Mutations in a nanobody against a Pseudonocardiaceae monooxygenase family protein

A helical phenylalanine lies at the heart of the site addressed here, where helices meet strands in an antibiotic biosynthesis monooxygenase family protein from Pseudonocardiaceae. The binder is a 124-residue nanobody (VHH), numbered sequentially rather than by an antibody scheme. Nothing here is measured: all structures and binding effects are computational predictions.

Target sequence: MIVLVNKMTVLGSAETYERLYERAGRYMEEQPGLIRYQLARSQKQPDVYFNVAEWETAEAFEQAARGERFAELLADLTGLVESDQDVYQVVFEGAPTSGE

Starting nanobody: QVQLQQSGGGLVQAGGSLRLSCAASGRTSSILTTGWFRQAPGKEREFVGGIEWLFGTTTYADSVRGRFTISRDDAKATVYLQMNSLKPEDTAVYYCATSNLYGVREDPSDYDIWGQGTQVTVSS

Computed backbone of the complex, before any changes:
């Protein structure tokens, strides 16, 4: 499992960005190997977002991201955001121990 | 904005080696792919090889596979092209280019920012 983290700074309308992200998210939901994803907005810096996505493998993400459909979706974002993206391996994880 | 600065070319005898550098500056965190291309006189620019930055995956044109190696230094935002066993037909101007598209692309039109070019001349 890999974790893809993308910090995005929106240069224009946040509403426009969220609509475009939703379309990209719907595409990724159909792709093999996506486990889950979240788009989070900073409360202190309302033009800053973090996208956190969990994929089964790097190859699964690469295959989904190479598609021409995804390239078209990214073209709509050109000039709307600045992106700082990295890929992470899970070191450890936890869940609440309360309840059964 | 990203700017690319190339270095490392020159004249070398057949069988020799050269290492080219492509140093990125500016907003380098947006770079997802670096490609190397070459253009011989009277020919179109052709793909040599490339590296995608998230996973470090490399791809090479058949004509250079096994002779050329691409590597990167993330701390310096620099990509290298190590060229070994050089042949006269490797003589060209070499260009690096970057893209914010995922995966190594062989089409020059998929690359947004280009380096200035570096002459490599291989003599027999």

That phenylalanine is target F61. At the start, binder F55 (CDR2) and Y102 (CDR3) both rest against it, while binder L54 lies along target Q85 and D86. In CDR1, binder R27 forms a salt bridge with target E82 and binder S29 hydrogen-bonds to the backbone of target S83. Mutations always refer to the binder. Each design is compared with the reference, the best design so far, which is initially the starting nanobody.

(1) L54I+F55M+R105Y scores below the reference. The original CDR2 pair covers target Q85 and D86 through L54, and target I2, A58, F61, E62 and V87 through F55; in CDR3, R105 only grazes target R66. The variant cannot be placed reliably on the target. Both CDR2 replacements remain hydrophobic, so altered shape or the lost charge at 105 may matter, but the causes cannot be separated.

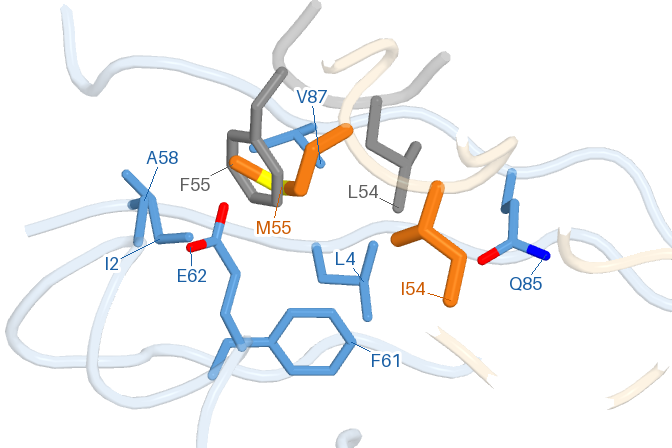
F55M and L54I near target I2, F61, Q85 and V87, with old side chains in gray, new ones in orange and target residues in blue. Only one of the repeated predictions is pictured each time, with dashes for its possible hydrogen bonds; the text follows the consensus of the predictions, so the two can differ.

(2) L32R scores above the reference and replaces it. The CDR1 leucine hardly reaches target Q85, whereas the arginine donates a hydrogen bond to target S83. A long, charged side chain plausibly suits this polar stretch of strand better than a hydrocarbon one.

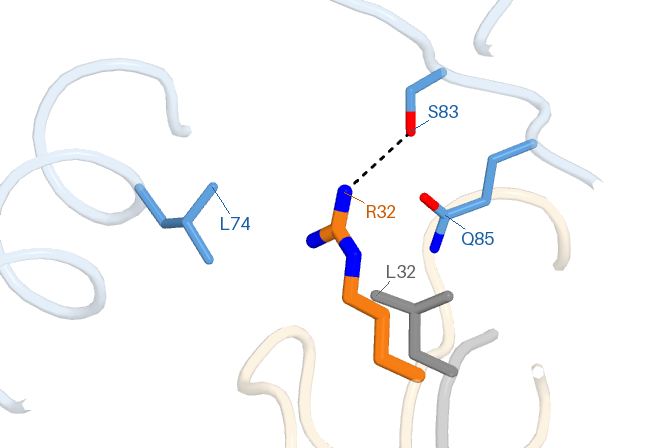
L32R beside target L74, S83 and Q85.

(3) R32N+F55E+G103W falls far below the reference, and no dependable pose emerges. It shortens the side chain that reaches target S83, puts a carboxylate into the largely hydrophobic patch beside target E62, and replaces a CDR3 glycine near target R66 with the bulkiest residue. Charge repulsion and crowding are both plausible.

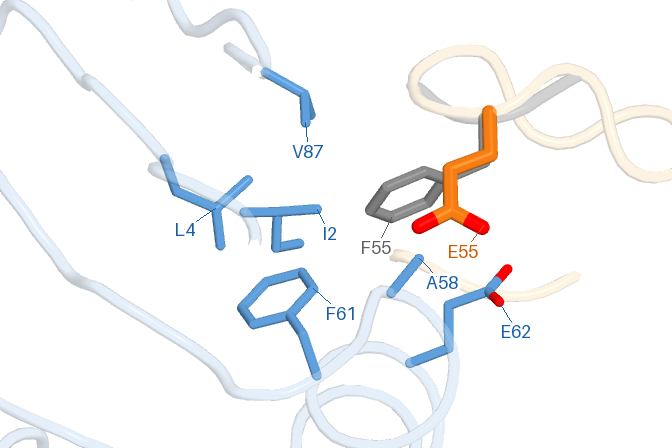
F55E, laid onto the earlier design's pose, among target I2, A58, F61, E62 and V87.

(4) S30Q+L101W+Y102L also scores far below the reference. Binder S30 in CDR1 has only a glancing contact, but in CDR3, L101 rests on target A71, and Y102 lies against target F61, A65, F70 and L74 while hydrogen-bonding to Q85. Leucine offers neither the ring nor the hydroxyl, which may help explain why the binding mode becomes uncertain.

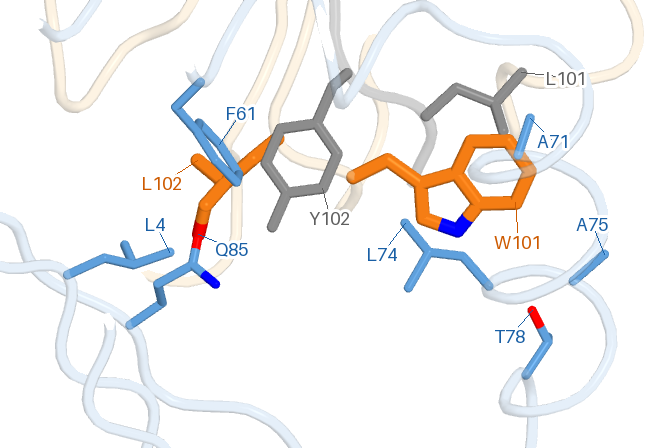
Y102L and L101W with target F61, A71, L74 and Q85.

(5) With R27K+F55Q+L101H the design lands far below the reference and lacks a credible pose. Lysine retains the charge that pairs with target E82, but the other mutations bring polar groups to the nonpolar contacts at target F61 and A71. Burying such groups is probably costly, although no single mutation is isolated.

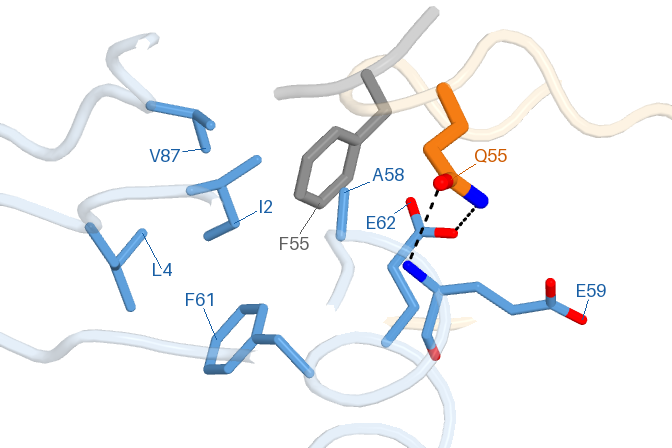
F55Q near target I2, A58, F61, E62 and V87.

(6) F55V scores about level with the reference and is not retained. Valine keeps only target A58 among the ring's partners, and binder R27 loses its close packing with target E82. Binder L54, however, gains contact with target F61, which may compensate. An aromatic ring at 55 thus appears dispensable.

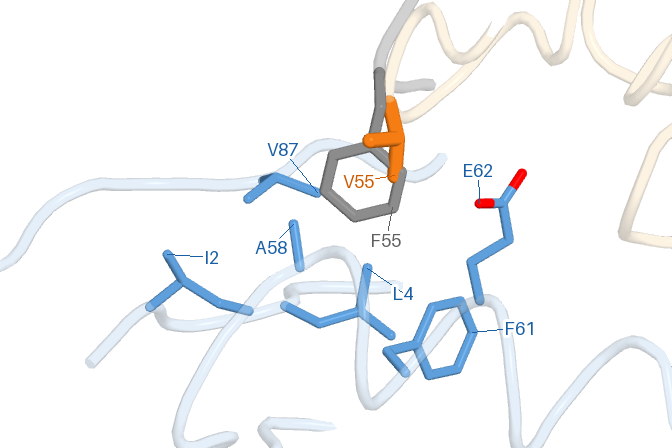
F55V facing target I2, A58, F61, E62 and V87.

(7) R32Q+T57S+R105G scores far below the reference. In the reference, binder R32 hydrogen-bonds to target S83 and binder T57 (CDR2) to target E62, while binder R105 now bonds to the backbone of target R66 and forms a salt bridge with E68. The variant's position is unresolved. Serine keeps a hydroxyl, so removing both arginines is the likelier cause.

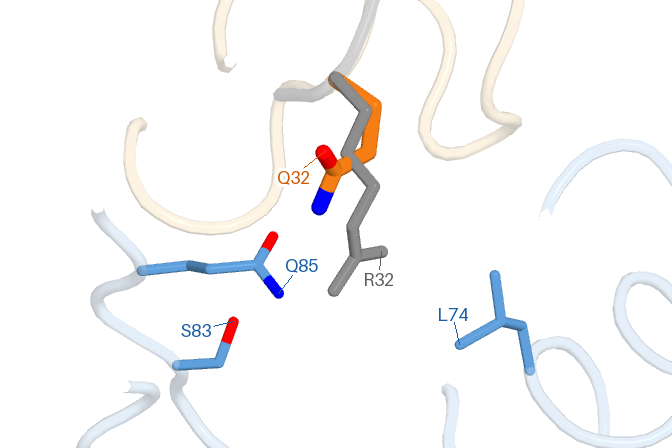
R32Q with target L74, S83 and Q85.

(8) S30N+T57S+N100I scores above the reference, and all three mutations are carried forward. Binder N30 reaches the backbone of target V81 and S83 with hydrogen bonds that serine does not make, and S57 preserves the bond to target E62. In CDR3, I100 turns a marginal contact into hydrophobic packing with target L74. These gains seem to outweigh the loss of binder S29's contact with target D84 and binder R32's bond to target S83, though the credit cannot be divided.

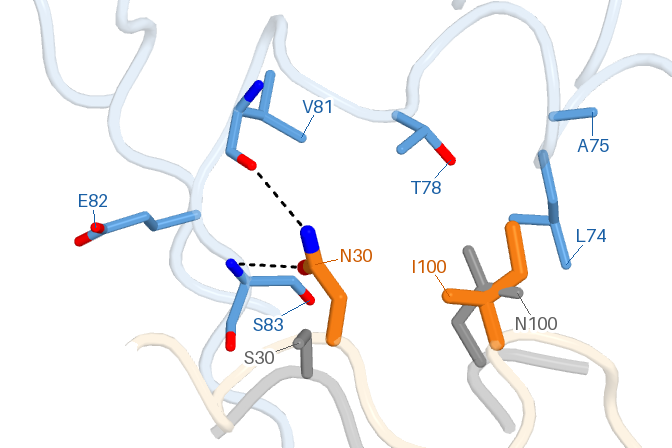
S30N and N100I near target L74, T78, V81 and S83.

(9) For R32K+L101E+Y102Q, the result is far below the reference, with no trustworthy pose. Binder R32 by now only brushes the target, and lysine conserves its charge. The CDR3 mutations are more drastic, offering a carboxylate to target A71 and an amide in place of the ring against target F61, F70 and L74. Lost hydrophobic cover is a reasonable explanation.

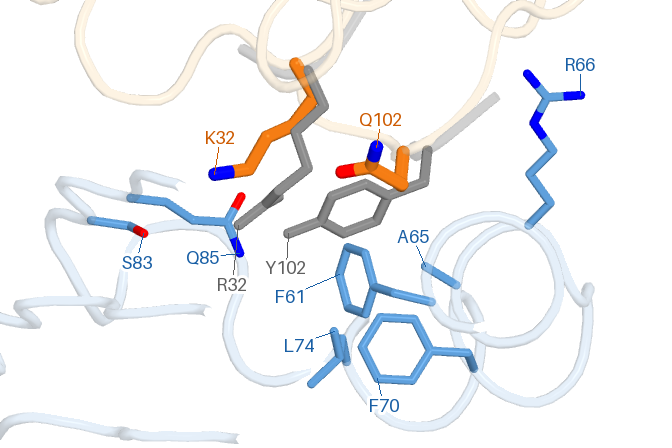
Y102Q and R32K with target F61, F70, L74, S83 and Q85.

(10) E52A+F55V+G103V scores above the reference and becomes the new one. Alanine removes a CDR2 carboxylate that lies unfavorably close to target E62, and V103 settles against target E62, A65 and R66, where glycine offers almost nothing. Binder V55 covers just target A58 and E62, with binder L54 again reaching target F61. Binder S29 and N30 lose their bonds to the target backbone. Since F55V alone is neutral in design 6, charge relief and the new CDR3 packing are the likelier sources of the gain.

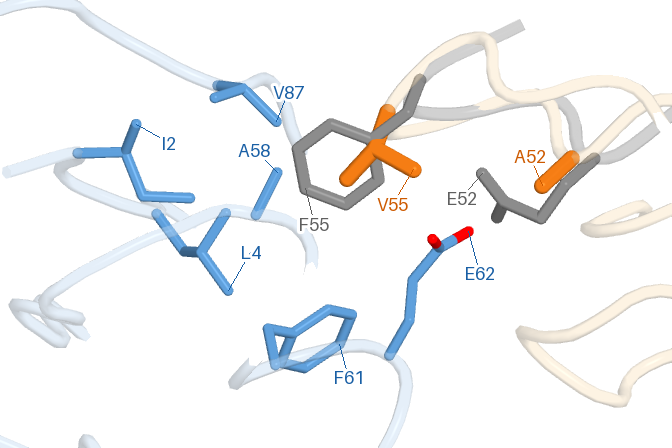
F55V and E52A near target A58, F61, E62 and V87.

(11) R27N+I100M+Y102R drops far below the reference. Asparagine cannot maintain the salt bridge to target E82, methionine changes the shape presented to target L74, and arginine brings a charge to the hydrophobic surface of target F61 and F70. No reliable complex is predicted, so each remains only a candidate cause.

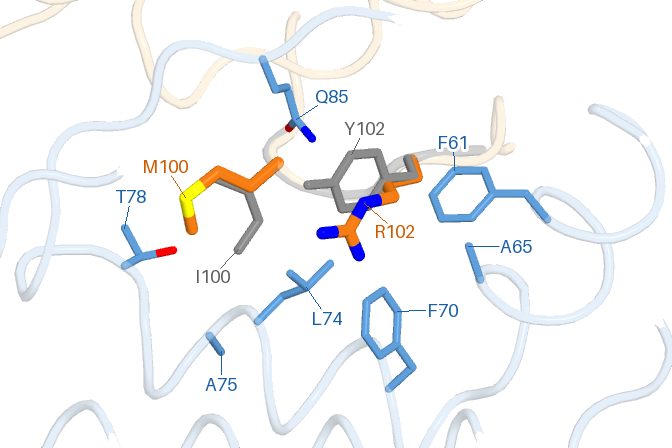
Y102R and I100M, laid onto the earlier design's pose, with target F61, F70, L74 and Q85.

(12) V55M+Y102A+R105I scores far below the reference. Methionine extends the valine's contacts to target I2, F61 and V87, and binder N30 and R32 gain hydrogen bonds to the target strand. However, A102 touches only target F61, giving up F70, L74 and Q85, and I105 loses the arginine's links to target R66 and E68. The CDR3 losses apparently dominate.

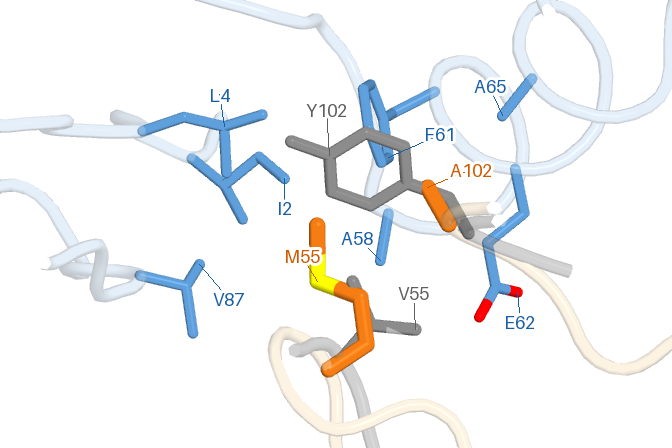
V55M and Y102A with target I2, A58, F61, A65 and V87.

(13) R32M alone scores below the reference. Methionine lies against target Q85, whereas the arginine merely skims target L74, S83 and Q85, so the contacts do not explain the decline. Together with design 2, it suggests that this position prefers arginine to a nonpolar residue, perhaps because of the nearby acidic target residues E82, D84 and D86.

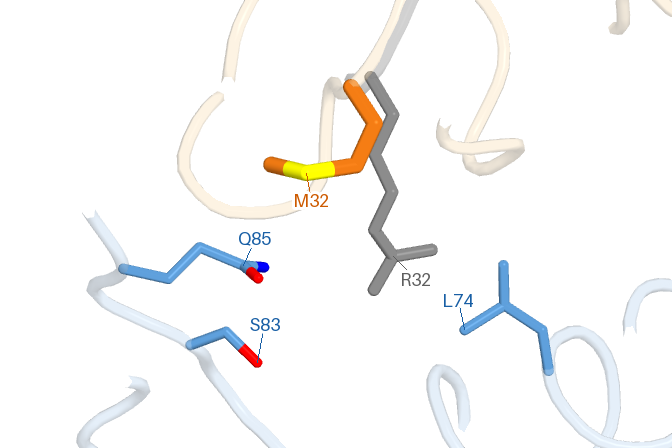
R32M next to target L74, S83 and Q85.

(14) L54P+I100W+Y102F comes out far below the reference, and the nanobody shifts. Proline keeps target F61 and V87 but gives up L4, Q85 and D86. Binder F102 retains the ring's packing without its hydrogen bond to target Q85, and W100 spreads from target L74 to L77, V81 and S83. CDR1 gains hydrogen bonds, but binder L101, V103 and R105 lose their contacts with target A71, A65 and the R66 backbone, respectively. The displacement appears to trade a well-seated CDR3 for peripheral contacts.

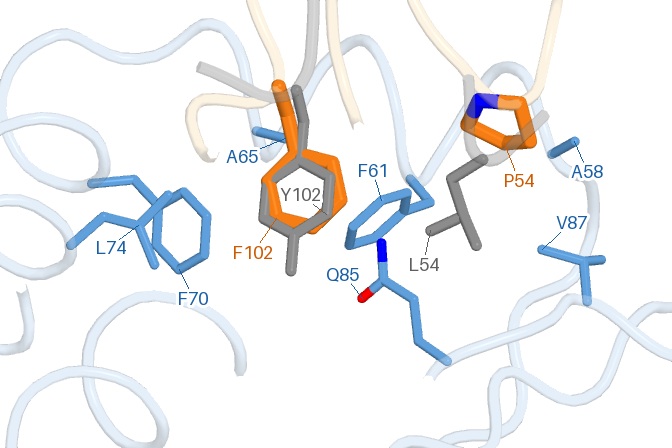
Y102F and L54P with target F61, F70, L74, Q85 and V87.

(15) L54F+S57D+V103L scores far below the reference and yields no convincing pose. Binder L54 already fits among target L4, F61, Q85, D86 and V87, and binder V103 against the helix at target A65, so larger residues may crowd either place. Aspartate also replaces a hydroxyl bonded to target E62 with a like charge.

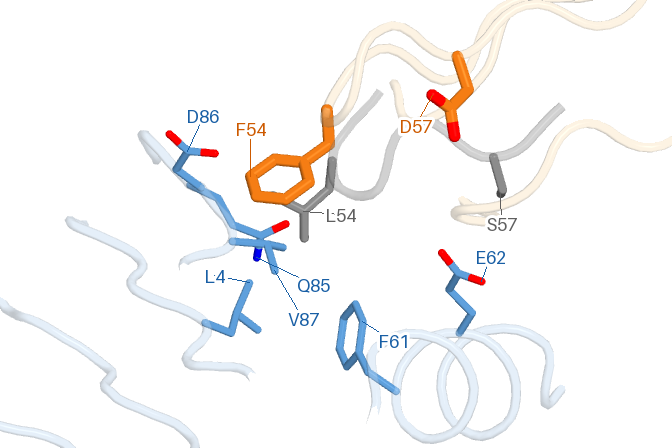
L54F and S57D near target L4, F61, E62, Q85 and V87.

(16) V55K by itself puts the design far below the reference. Valine contacts target A58 and E62; with lysine, the nanobody has no well-defined placement. Although a positive charge might be expected to suit target E62, the hydrophobic surroundings seem to matter more, consistent with the designs carrying glutamate or glutamine here.

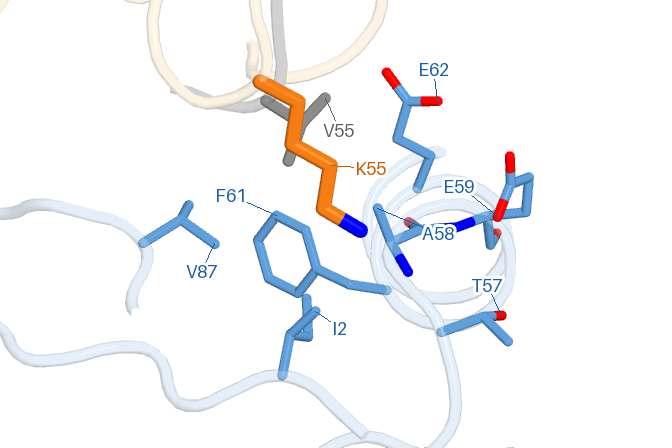
V55K, laid onto the earlier design's pose, near target I2, A58, F61, E62 and V87.

(17) W53L+V55M+P108E scores above the reference and is adopted. Beyond target A58 and E62, methionine reaches I2, L4, F61 and V87, filling the patch with a flexible nonpolar chain. Binder positions 53 (CDR2) and 108 (CDR3) make no persistent target contact before or after. M55 is the visible explanation, but indirect effects of the other two remain possible, and methionine brings no overall gain in the combinations of designs 1 and 12.

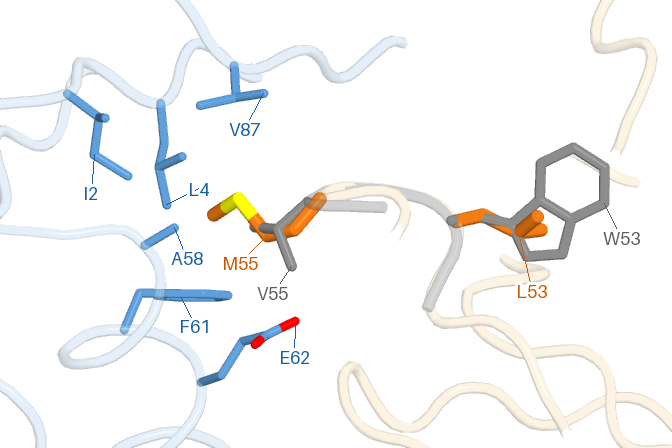
V55M and W53L with target I2, L4, A58, F61, E62 and V87.

(18) The reversion V103G scores below the reference. Glycine abandons the packing with target E62 and A65 and scarcely meets R66, and binder M55 loses target I2, L4 and F61. New bonds from binder S29 and N30 to the target S83 backbone, and contact between binder Y102 and target A65, do not compensate. Valine therefore contributes in its own right, possibly also by holding CDR2 in place.

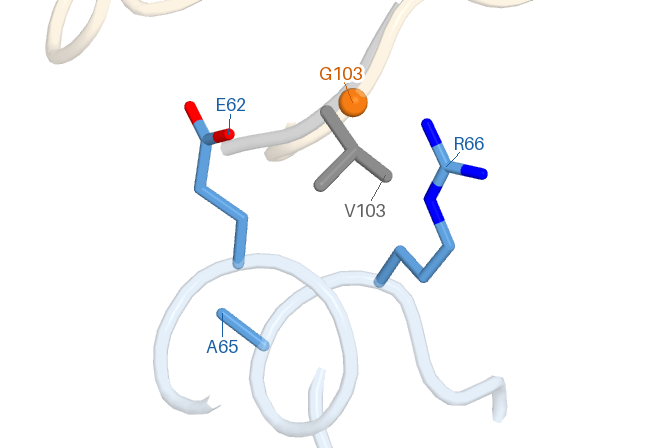
V103G beside target E62, A65 and R66.

(19) A52Y+I100F+R105D scores far below the reference. Binder Y52 gains contact with target R66, but F100 keeps only target T78, losing L74 and A75. Aspartate at 105 forfeits the bond to the target R66 backbone and would repel the former salt-bridge partner, target E68. Binder M55 again withdraws from target I2, L4 and F61. Added CDR1 hydrogen bonds to target S83 seem a poor exchange for these losses.

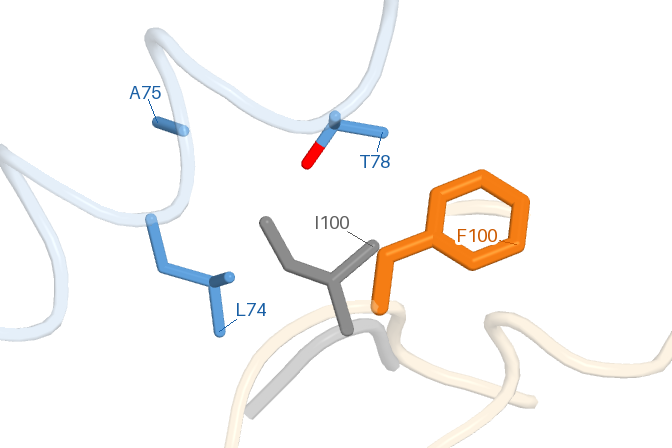
I100F with target L74, A75 and T78.

Design 17 is the best overall, scoring far above the starting nanobody with a confidently predicted interface. It carries S30N+L32R+E52A+W53L+F55M+T57S+N100I+G103V+P108E.

Final nanobody: QVQLQQSGGGLVQAGGSLRLSCAASGRTSNIRTTGWFRQAPGKEREFVGGIALLMGSTTYADSVRGRFTISRDDAKATVYLQMNSLKPEDTAVYYCATSILYVVREDESDYDIWGQGTQVTVSS

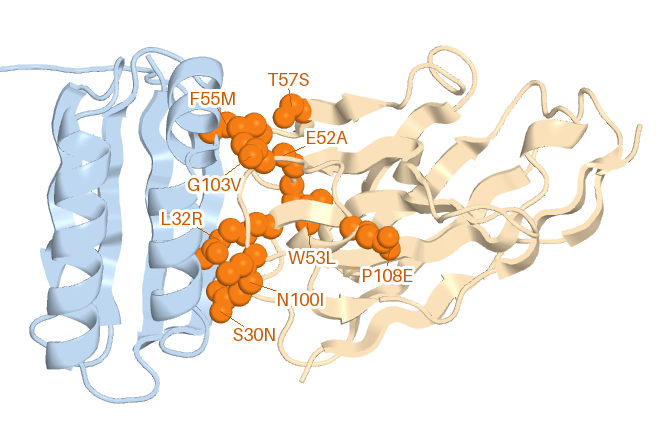
The final complex, with the target in pale blue, the binder in pale orange and side chains that differ from the start as orange spheres.

For this target, the predictions favor hydrophobic cover around F61 from both CDR2 and CDR3. Binder 54 is best left as leucine, and binder 55 needs a nonpolar side chain, with methionine reaching target I2, L4 and V87 in the best design. Tyrosine at binder 102 combines packing against target F61, F70 and L74 with a hydrogen bond to Q85; every design replacing it scores far below its reference, though always with other mutations present. Aliphatic residues complete the core: binder I100 against target L74, A75 and T78, L101 against target A71, and V103 against target E62, A65 and R66.

At the rim, the predictions favor arginines at binder 27 and 105, opposite target E82 and E68, a hydroxyl at binder 57 for target E62, and a small neutral residue at binder 52. Arginine is also preferred at binder 32, despite its slight final contact. They argue against charged or polar residues at 55, glycine at 103 and, on evidence from combined mutations only, acidic residues facing target E62 or E68 and bulky aromatics at 54, 100, 101 or 103. Extra CDR1 hydrogen bonds do not appear to make up for a weakened hydrophobic core.